# Mutating a nanobody against a glyoxalase family protein

The target is a glyoxalase/bleomycin resistance/extradiol dioxygenase family protein, possibly a single domain of it, and the binder is a 112-residue nanobody. All structures and changes in binding described here come from computation, not experiment.

Target sequence: MNIAHVALWTRSLDAQVQFWETVFGGRSNDRYVSKNRPGFKSHFITLDDGPTIELMTLPGLPSAPSHPEFVGWAHIAINVGSKAQVDSMAAQAQASGSLLSAPRMTGDGFYEAVIADPDGNRIELVGA

Starting nanobody: EVQLVESGGGLVQAGGSLRLSCVASGIDVKKRNLAWYRQPPGNERDWVATITQLWTLPADSVKGRFTVSRDNAKNTLYLQMNSLEPEDTATYYCWDNETDIWGQGTLVTVSS

Co-folded model of the target and the binder:
Amino acid sequence: MNIAHVALWTRSLDAQVQFWETVFGGRSNDRYVSKNRPGFKSHFITLDDGPTIELMTLPGLPSAPSHPEFVGWAHIAINVGSKAQVDSMAAQAQASGSLLSAPRMTGDGFYEAVIADPDGNRIELVGA
Amino acid sequence: EVQLVESGGGLVQAGGSLRLSCVASGIDVKKRNLAWYRQPPGNERDWVATITQLWTLPADSVKGRFTVSRDNAKNTLYLQMNSLEPEDTATYYCWDNETDIWGQGTLVTVSS
């Protein structure tokens, strides 16, 4: 078994597509517009490996909870290939103000940083 | 009571510049996801750029030419448009992500 894709809801579909393409070098398919669910639109983002990222929007989506931690899916972790790449991406995110946690070795042995996407979702950048 | 009011549109020659303003009331632009969209004559509304607390993301078609910014003291969103081309002719709208409120739009006409 493997994970085929992970999905997120957004009100900012265009911004999310641009973010994944610019920050992670992802490749988007053409926008899907549902005939069966009016106003539903989506994109699939392909990275070099692993599951695809499904970005979805609907009219009238409620806002996410304001509390940073709540019951549910917490984050996605992206292996960016190396500690050097984690450092490079974290420096770029710090310059733009989107770095949530600086690169460090975790207690369970990962080198990682955390950045925010356009909706404030947490993405872990993991090296090696 | 949420209102977005665009201004600064007009007629400009190709290669020229304009700055659009979107004055907000009923929301605080400081922490909102706000966007510019445009609707060319006879066409669908196209995304131009989004600004969030953490990100500024332009569409590929305007990257390097258009810059989105905000002035929190004036509760105003800006779109600086440089190197304008005839295909930039459209009605430009600002949009608040959370409330799904649009402004009434401001017309930009770029002549050759």
């Amino acid at each position: 078994m493997n994970i085929a894709h992970v999905a997120l809801w957004t009100r900012s579909l265009d911004a999310q597509v641009q973010f994944w393409e610019t920050v992670f070098g992802g490749r988007s398919n053409d926008r899907y517009v549902s005939k069966n669910r009016p106003g539903f639109k989506s994109h699939f983002i392909t990275l070099d490996d692993g599951p695809t990222i499904e970005l979805m929007t609907l009219p009238g989506l409620p806002s996410a909870p304001s509390h940073p931690e709540f019951v549910g899916w917490a984050h996605i972790a992206i292996n960016v290939g190396s500690k050097a790449q984690v450092d490079s991406m974290a420096a770029q995110a710090q310059a733009s103000g989107s770095l949530l946690s600086a690169p460090r070795m975790t207690g369970d042995g990962f080198y990682e940083a955390v950045i925010a996407d356009p909706d404030g979702n947490r993405i872990e950048l993991v090296g090696a | 009571e949420v209102q977005l009011v665009e201004s600064g549109g007009g007629l400009v020659q190709a290669g020229g510049s304009l700055r659009l303003s979107c004055v907000a009331s009923g929301i605080d632009v400081k922490k909102r996801n706000l966007a510019w969209y445009r609707q060319p004559p006879g066409n669908e509304r196209d995304w131009v750029a989004t600004i969030t607390q953490l990100w500024t993301l332009p569409a590929d078609s305007v990257k390097g030419r258009f810059t989105v910014s905000r002035d929190n003291a004036k509760n105003t969103l800006y779109l600086q448009m440089n190197s304008l081309e005839p295909e930039d002719t459209a009605t430009y709208y600002c949009w608040d992500n959370e409330t799904d409120i649009w402004g009434q739009g401001t017309l930009v006409t770029v002549s050759s």

Residues are numbered sequentially along each chain, not by an antibody scheme. In the starting design, the binder's CDR2 residues Thr50, Thr52, Leu54, Trp55 and Leu57 cover a largely nonpolar target patch: helical Ala15, Phe19 and Val23, plus loop residues Ser98 and Pro118. Framework Trp47 lies along the same helix, where framework Tyr37 and Asp60 hydrogen-bond to target Asp14 and Gln18, respectively. CDR1 Asn33 bonds to the backbone of target Pro118, and CDR3 Asn97 to target Arg11 and Ser12.

Each design is compared with the template, meaning the best design so far, and a mutation is carried forward only if it ranks higher.

1. Problem: What does T50I, in CDR2, do to the starting design? Solution: The design ranks far lower. Thr50 rests against target Ala15, but with isoleucine no reliable binding arrangement emerges, so there are no new contacts to compare. The larger side chain may not fit, or the hydroxyl may be needed.

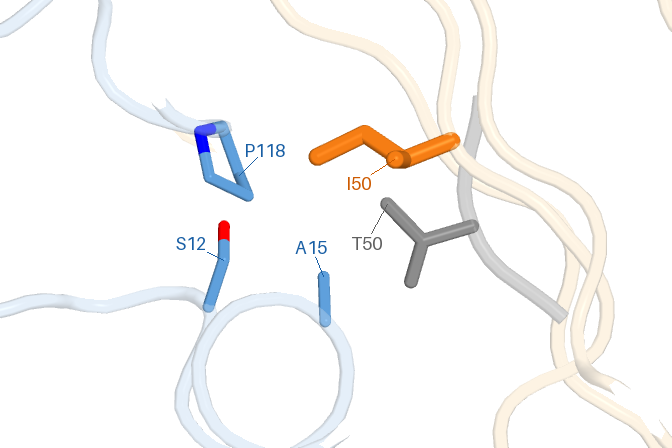
T50I near target Ser12, Ala15 and Pro118, with the old side chain gray, the new one orange and target residues blue. Dashes in these pictures mark polar contacts in a single prediction; only those that persist from model to model count as bonds in the text.

2. Problem: How does W95Y, in CDR3, fare? Solution: The ranking hardly moves, and Trp95 stays. Tryptophan only grazes target Arg11 and Ser12, and tyrosine makes no consistent contact. Binder Asn33 and Asn97 gain hydrogen bonds to that target loop, without evident benefit.

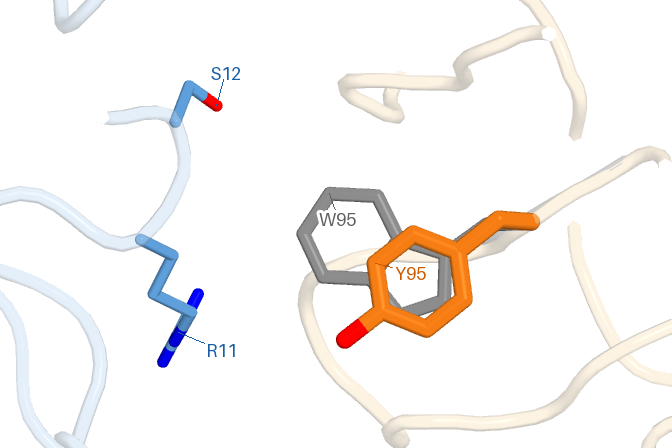
W95Y with target Arg11 and Ser12.

3. Problem: What follows from N97D, which adds a negative charge to CDR3? Solution: This design is predicted to bind far better and becomes the template. Asn97 hydrogen-bonds to target Arg11 and Ser12. Aspartate keeps only the Ser12 bond and sits near the like-charged target Asp14, while binder Asn33 also reaches Ser12. These contacts do not readily explain the gain, though attraction to the positive Arg11 nearby is a plausible cause.

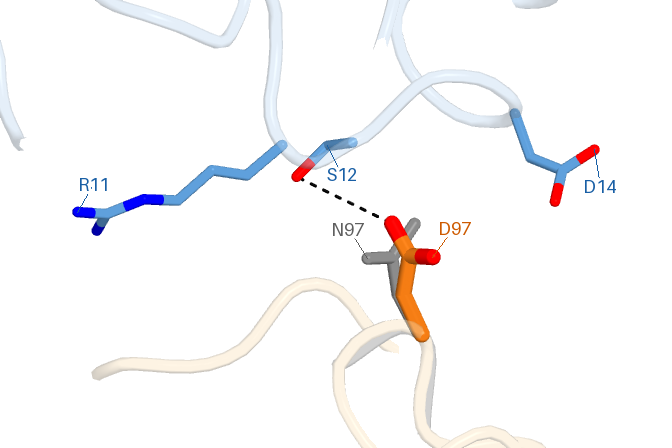
N97D with target Arg11, Ser12 and Asp14, the old binder overlaid on the new pose.

4. Problem: How does T56I, in CDR2, compare with the template? Solution: It ranks higher, so Ile56 joins Asp97 in the template. Thr56 just brushes target Ser96, isoleucine has no lasting contact, and binder Asn33 loses its bond to target Ser12. The contacts leave the improvement unexplained; an effect on the loop's own shape is possible.

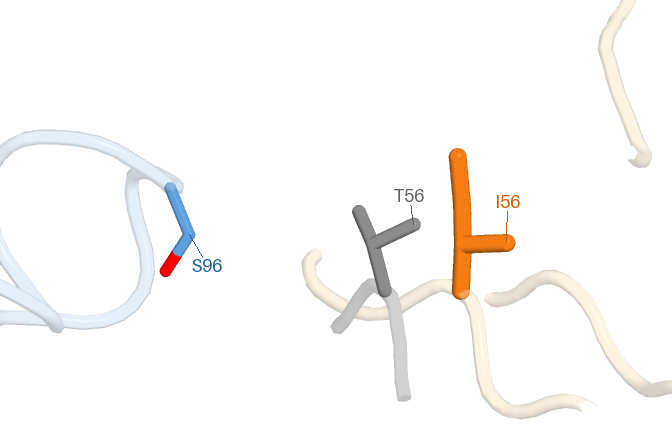
T56I with target Ser96.

5. Problem: What happens with L57F, which puts an aromatic ring in CDR2? Solution: Predicted binding is far worse. Leu57 nestles among target Ala15, Gln18, Phe19 and Pro118, and phenylalanine touches all but Gln18. Binder Asn33 loses a hydrogen bond to target Asp119, and a new salt bridge from binder Asp97 to target Arg11 does not rescue the design. The rigid ring probably fits this space less well.

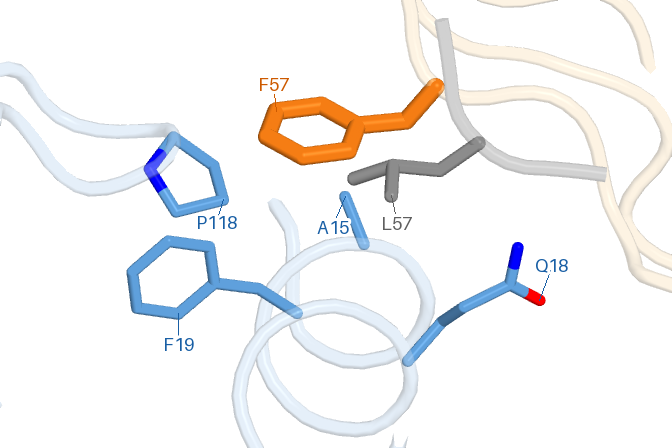
L57F with target Ala15, Gln18, Phe19 and Pro118.

6. Problem: Does P58V, in CDR2, alter the ranking? Solution: It comes out about level, and Pro58 remains. Either residue only skims target Gln18. Binder Tyr37 gains contact with target Asp14 as binder Trp47 loses contact with target Ala15. The proline ring seems to matter little here.

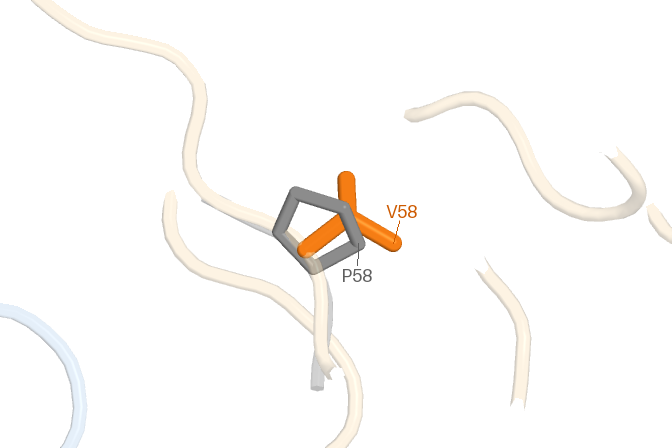
P58V, with no target residue close enough to be drawn.

7. Problem: What is the effect of T52W, a much bulkier residue in CDR2? Solution: The design falls far below the template. Thr52 sits against target Pro118, whereas tryptophan also reaches Phe19, Ser98, Ala116 and Asp117. However, binder Leu54 leaves target Ser98, and the bonds from binder Asn33 to target Asp119 and binder Tyr37 to target Asp14 disappear. Despite new contacts nearby, the indole appears to crowd its neighbors out of place.

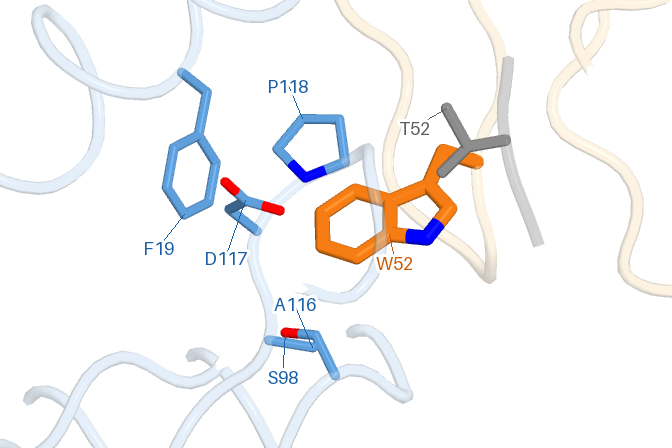
T52W with target Phe19, Ser98, Ala116, Asp117 and Pro118.

8. Problem: Where does W55N, in CDR2, rank? Solution: It ranks far lower. Trp55 spans target Phe19, Val23, Ser98 and Pro118 and hydrogen-bonds to the Ala116 backbone. Asparagine keeps that bond but loses Val23 and Ser98. The nanobody also repositions, with its Tyr37 and Trp47 leaving target Asp14 to bond with Gln18. The hydrogen bond alone seems insufficient without the broad ring.

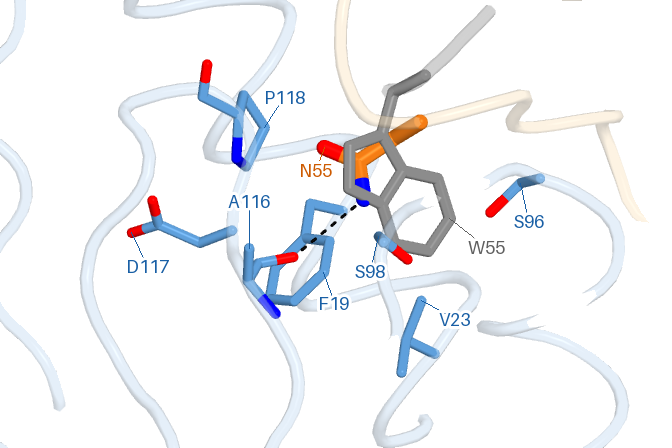
W55N with target Phe19, Val23, Ser98, Ala116 and Pro118.

9. Problem: What does D97N, in CDR3, do now that Ile56 is present? Solution: The reversal is predicted to bind far worse. Both side chains lie against target Arg11 and bond to Ser12, although binder Asn33 loses its link to target Asp119. Asparagine even removes a possible repulsion with Asp119. Since the side chains are so alike in shape, this result and design 3 point to the negative charge as the useful feature.

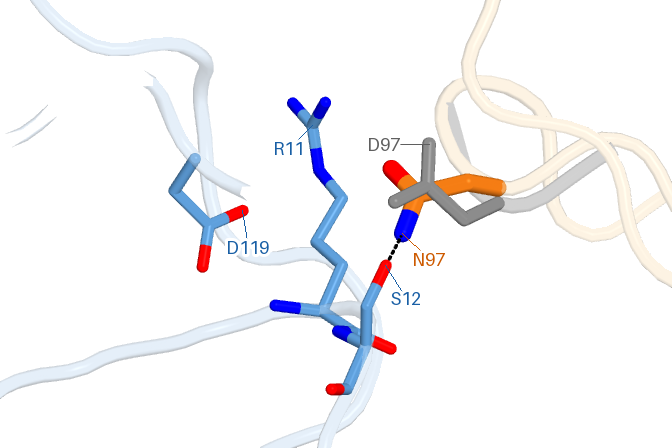
D97N with target Arg11, Ser12 and Asp119.

10. Problem: How does E98W, in CDR3, turn out? Solution: The template ranks above it. Binder Glu98 lies against target Arg11; tryptophan keeps that contact and adds target Ser63. The extra surface apparently cannot make up for losing a negative charge beside the arginine.

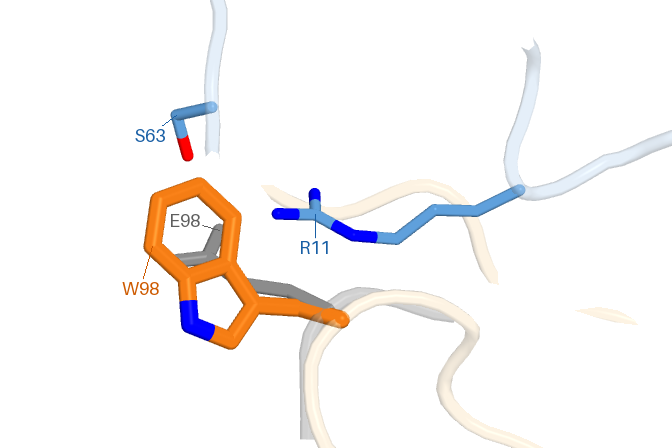
E98W with target Arg11 and Ser63.

11. Problem: What about E98L at the same position? Solution: Predicted binding is worse. Leucine loses glutamate's contact with target Arg11, and the nanobody settles differently, its Tyr37 trading target Asp14 for Gln18. Both replacements of Glu98 are uncharged, which supports the inference that this site favors an acid.

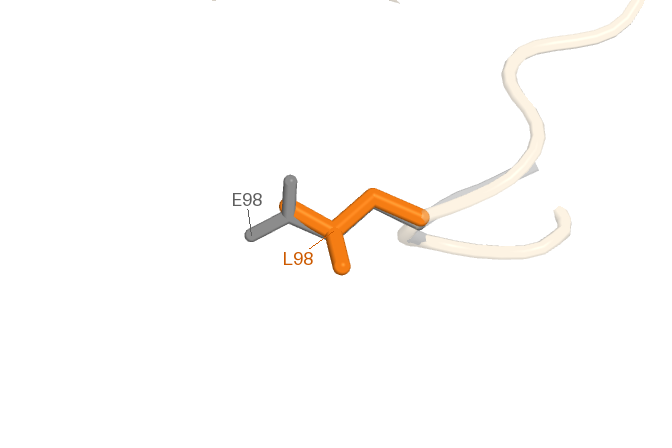
E98L, with the old binder overlaid on the new pose and no target residue close enough to be drawn.

12. Problem: What comes of shortening a CDR2 side chain with L57A? Solution: The design ranks far lower. Alanine gives up leucine's contacts with target Ala15, Gln18, Phe19 and Pro118, retaining only a faint touch on Ser96, and the nanobody moves as in design 8. Taken with L57F, this suggests a space that needs filling by something of leucine's size and shape.

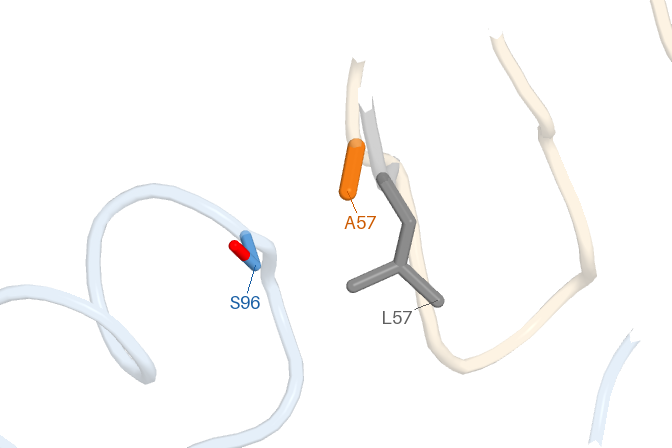
L57A with target Ser96, the old binder overlaid on the new pose.

13. Problem: How does K30R, in CDR1, perform? Solution: There is no appreciable change, so Lys30 is kept. Neither side chain engages the target consistently, and the positive charge is preserved. Binder Asn33 gains a bond to target Ser12, but that bond appears in both better and worse designs and is a poor guide.

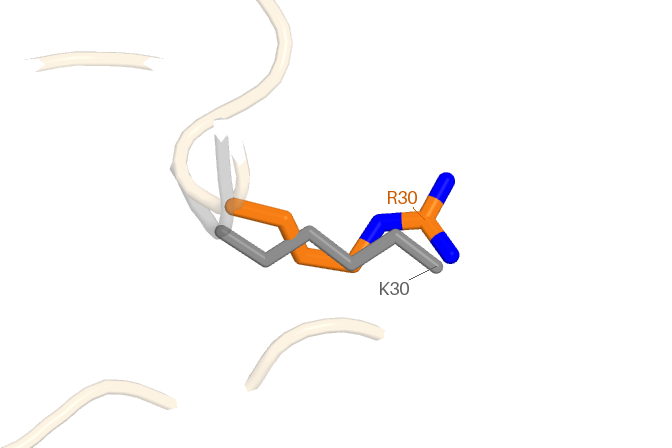
K30R, with no target residue close enough to be drawn.

14. Problem: What does W55L, an aliphatic substitution in CDR2, produce? Solution: It is predicted to bind far worse. Leucine touches target Phe19, Ser98, Asp117 and Pro118, but lacks tryptophan's reach to Val23 and cannot donate a side-chain hydrogen bond to the Ala116 backbone. The binder's framework again moves off target Asp14. Hydrophobicity alone does not seem enough.

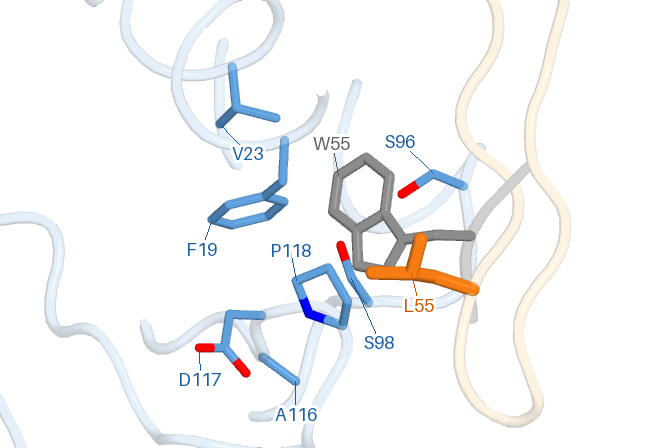
W55L with target Phe19, Val23, Ser98, Ala116, Asp117 and Pro118.

15. Problem: And how does W55Y, an aromatic substitution there, compare? Solution: This design ranks far below the template. Tyrosine keeps contact with target Phe19, Ser98 and Pro118, retains the Ala116 backbone bond and adds a bond to Ser98. Yet the nanobody moves in the same way. Every replacement of Trp55 loses target Val23, suggesting that the full extent of the indole holds the binder in position.

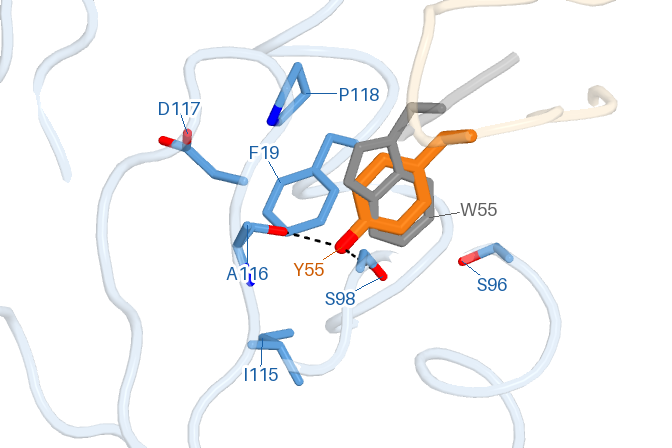
W55Y with target Phe19, Ser98, Ala116, Asp117 and Pro118.

16. Problem: What results from L54Y, in CDR2? Solution: The design is predicted to bind better and becomes the template. Leu54 touches only target Ser98. Tyrosine extends across Ala116, Asp119 and Gly120 as well, while its backbone bonds to target Ser96. Binder Thr52 gains a bond to the target's Pro118 backbone, and binder Trp55 reaches Ser96. This edge of the patch seems to have room for a flat ring that adds contact without displacing its neighbors.

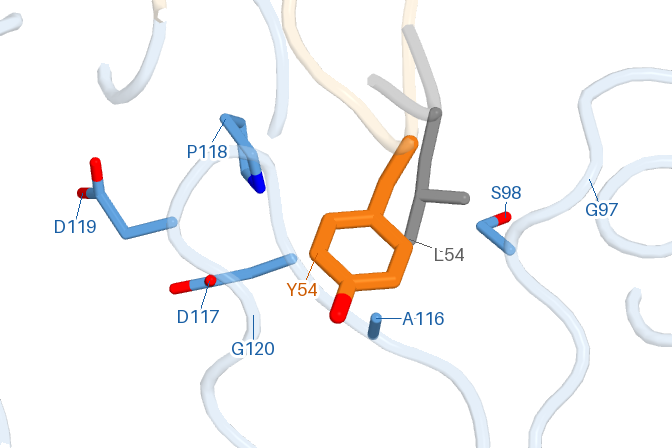
L54Y with target Ser98, Ala116, Asp119 and Gly120.

17. Problem: Does A59G, in CDR2, make a difference? Solution: The two designs rank about equally, and Ala59 is retained. Alanine and glycine each make only marginal contact with target Gln18. The backbone of binder Pro58 loses its bond to Gln18, apparently at little cost.

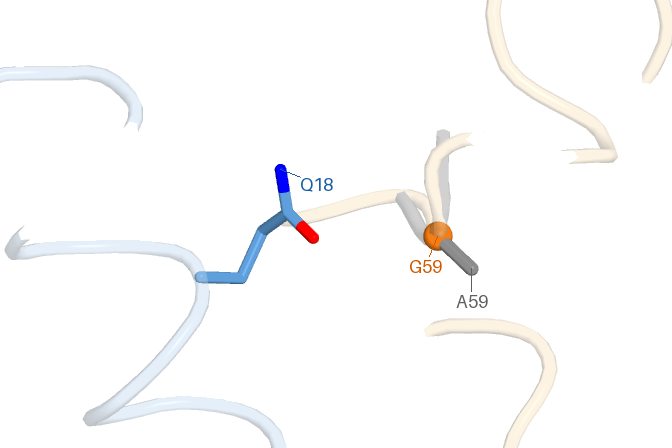
A59G with target Gln18.

The best design overall is design 16, which carries L54Y+T56I+N97D. It ranks far higher than the start, and its interface is predicted with confidence, including a salt bridge from binder Asp97 to target Arg11.

Final nanobody: EVQLVESGGGLVQAGGSLRLSCVASGIDVKKRNLAWYRQPPGNERDWVATITQYWILPADSVKGRFTVSRDNAKNTLYLQMNSLEPEDTATYYCWDDETDIWGQGTLVTVSS

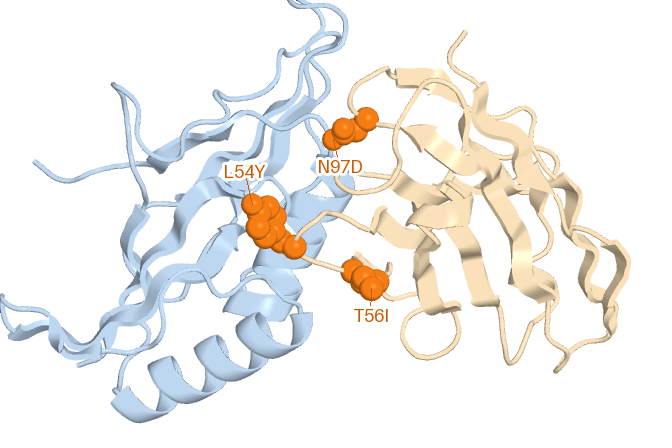
The final complex, with the target pale blue, the binder pale orange and side chains that differ from the start as orange spheres.

For this target, the predictions favor a closely fitted CDR2 over the nonpolar patch. Binder position 55 wants tryptophan, reaching target Phe19, Val23 and Pro118 while bonding to the Ala116 backbone. Position 57 wants leucine between the target's helix and Pro118, and position 54 benefits from tyrosine along target Ala116, Asp119 and Gly120. Isoleucine is favored at binder position 56 for reasons the contacts do not reveal. Beside target Arg11 and Ser12, the predictions favor acidic CDR3 residues, Asp97 and Glu98. Binder Tyr37, Trp47 and Asp60 support the interface along target Asp14 to Gln18, though none was varied.

The predictions disfavor enlarging binder Thr50 or Thr52, replacing Trp55, growing or shrinking Leu57, and neutralizing either CDR3 acid. The substitutions tried at binder positions 30, 58, 59 and 95 make little difference. Extra contacts alone are no sign of better predicted binding, especially when they come with the framework moving off target Asp14.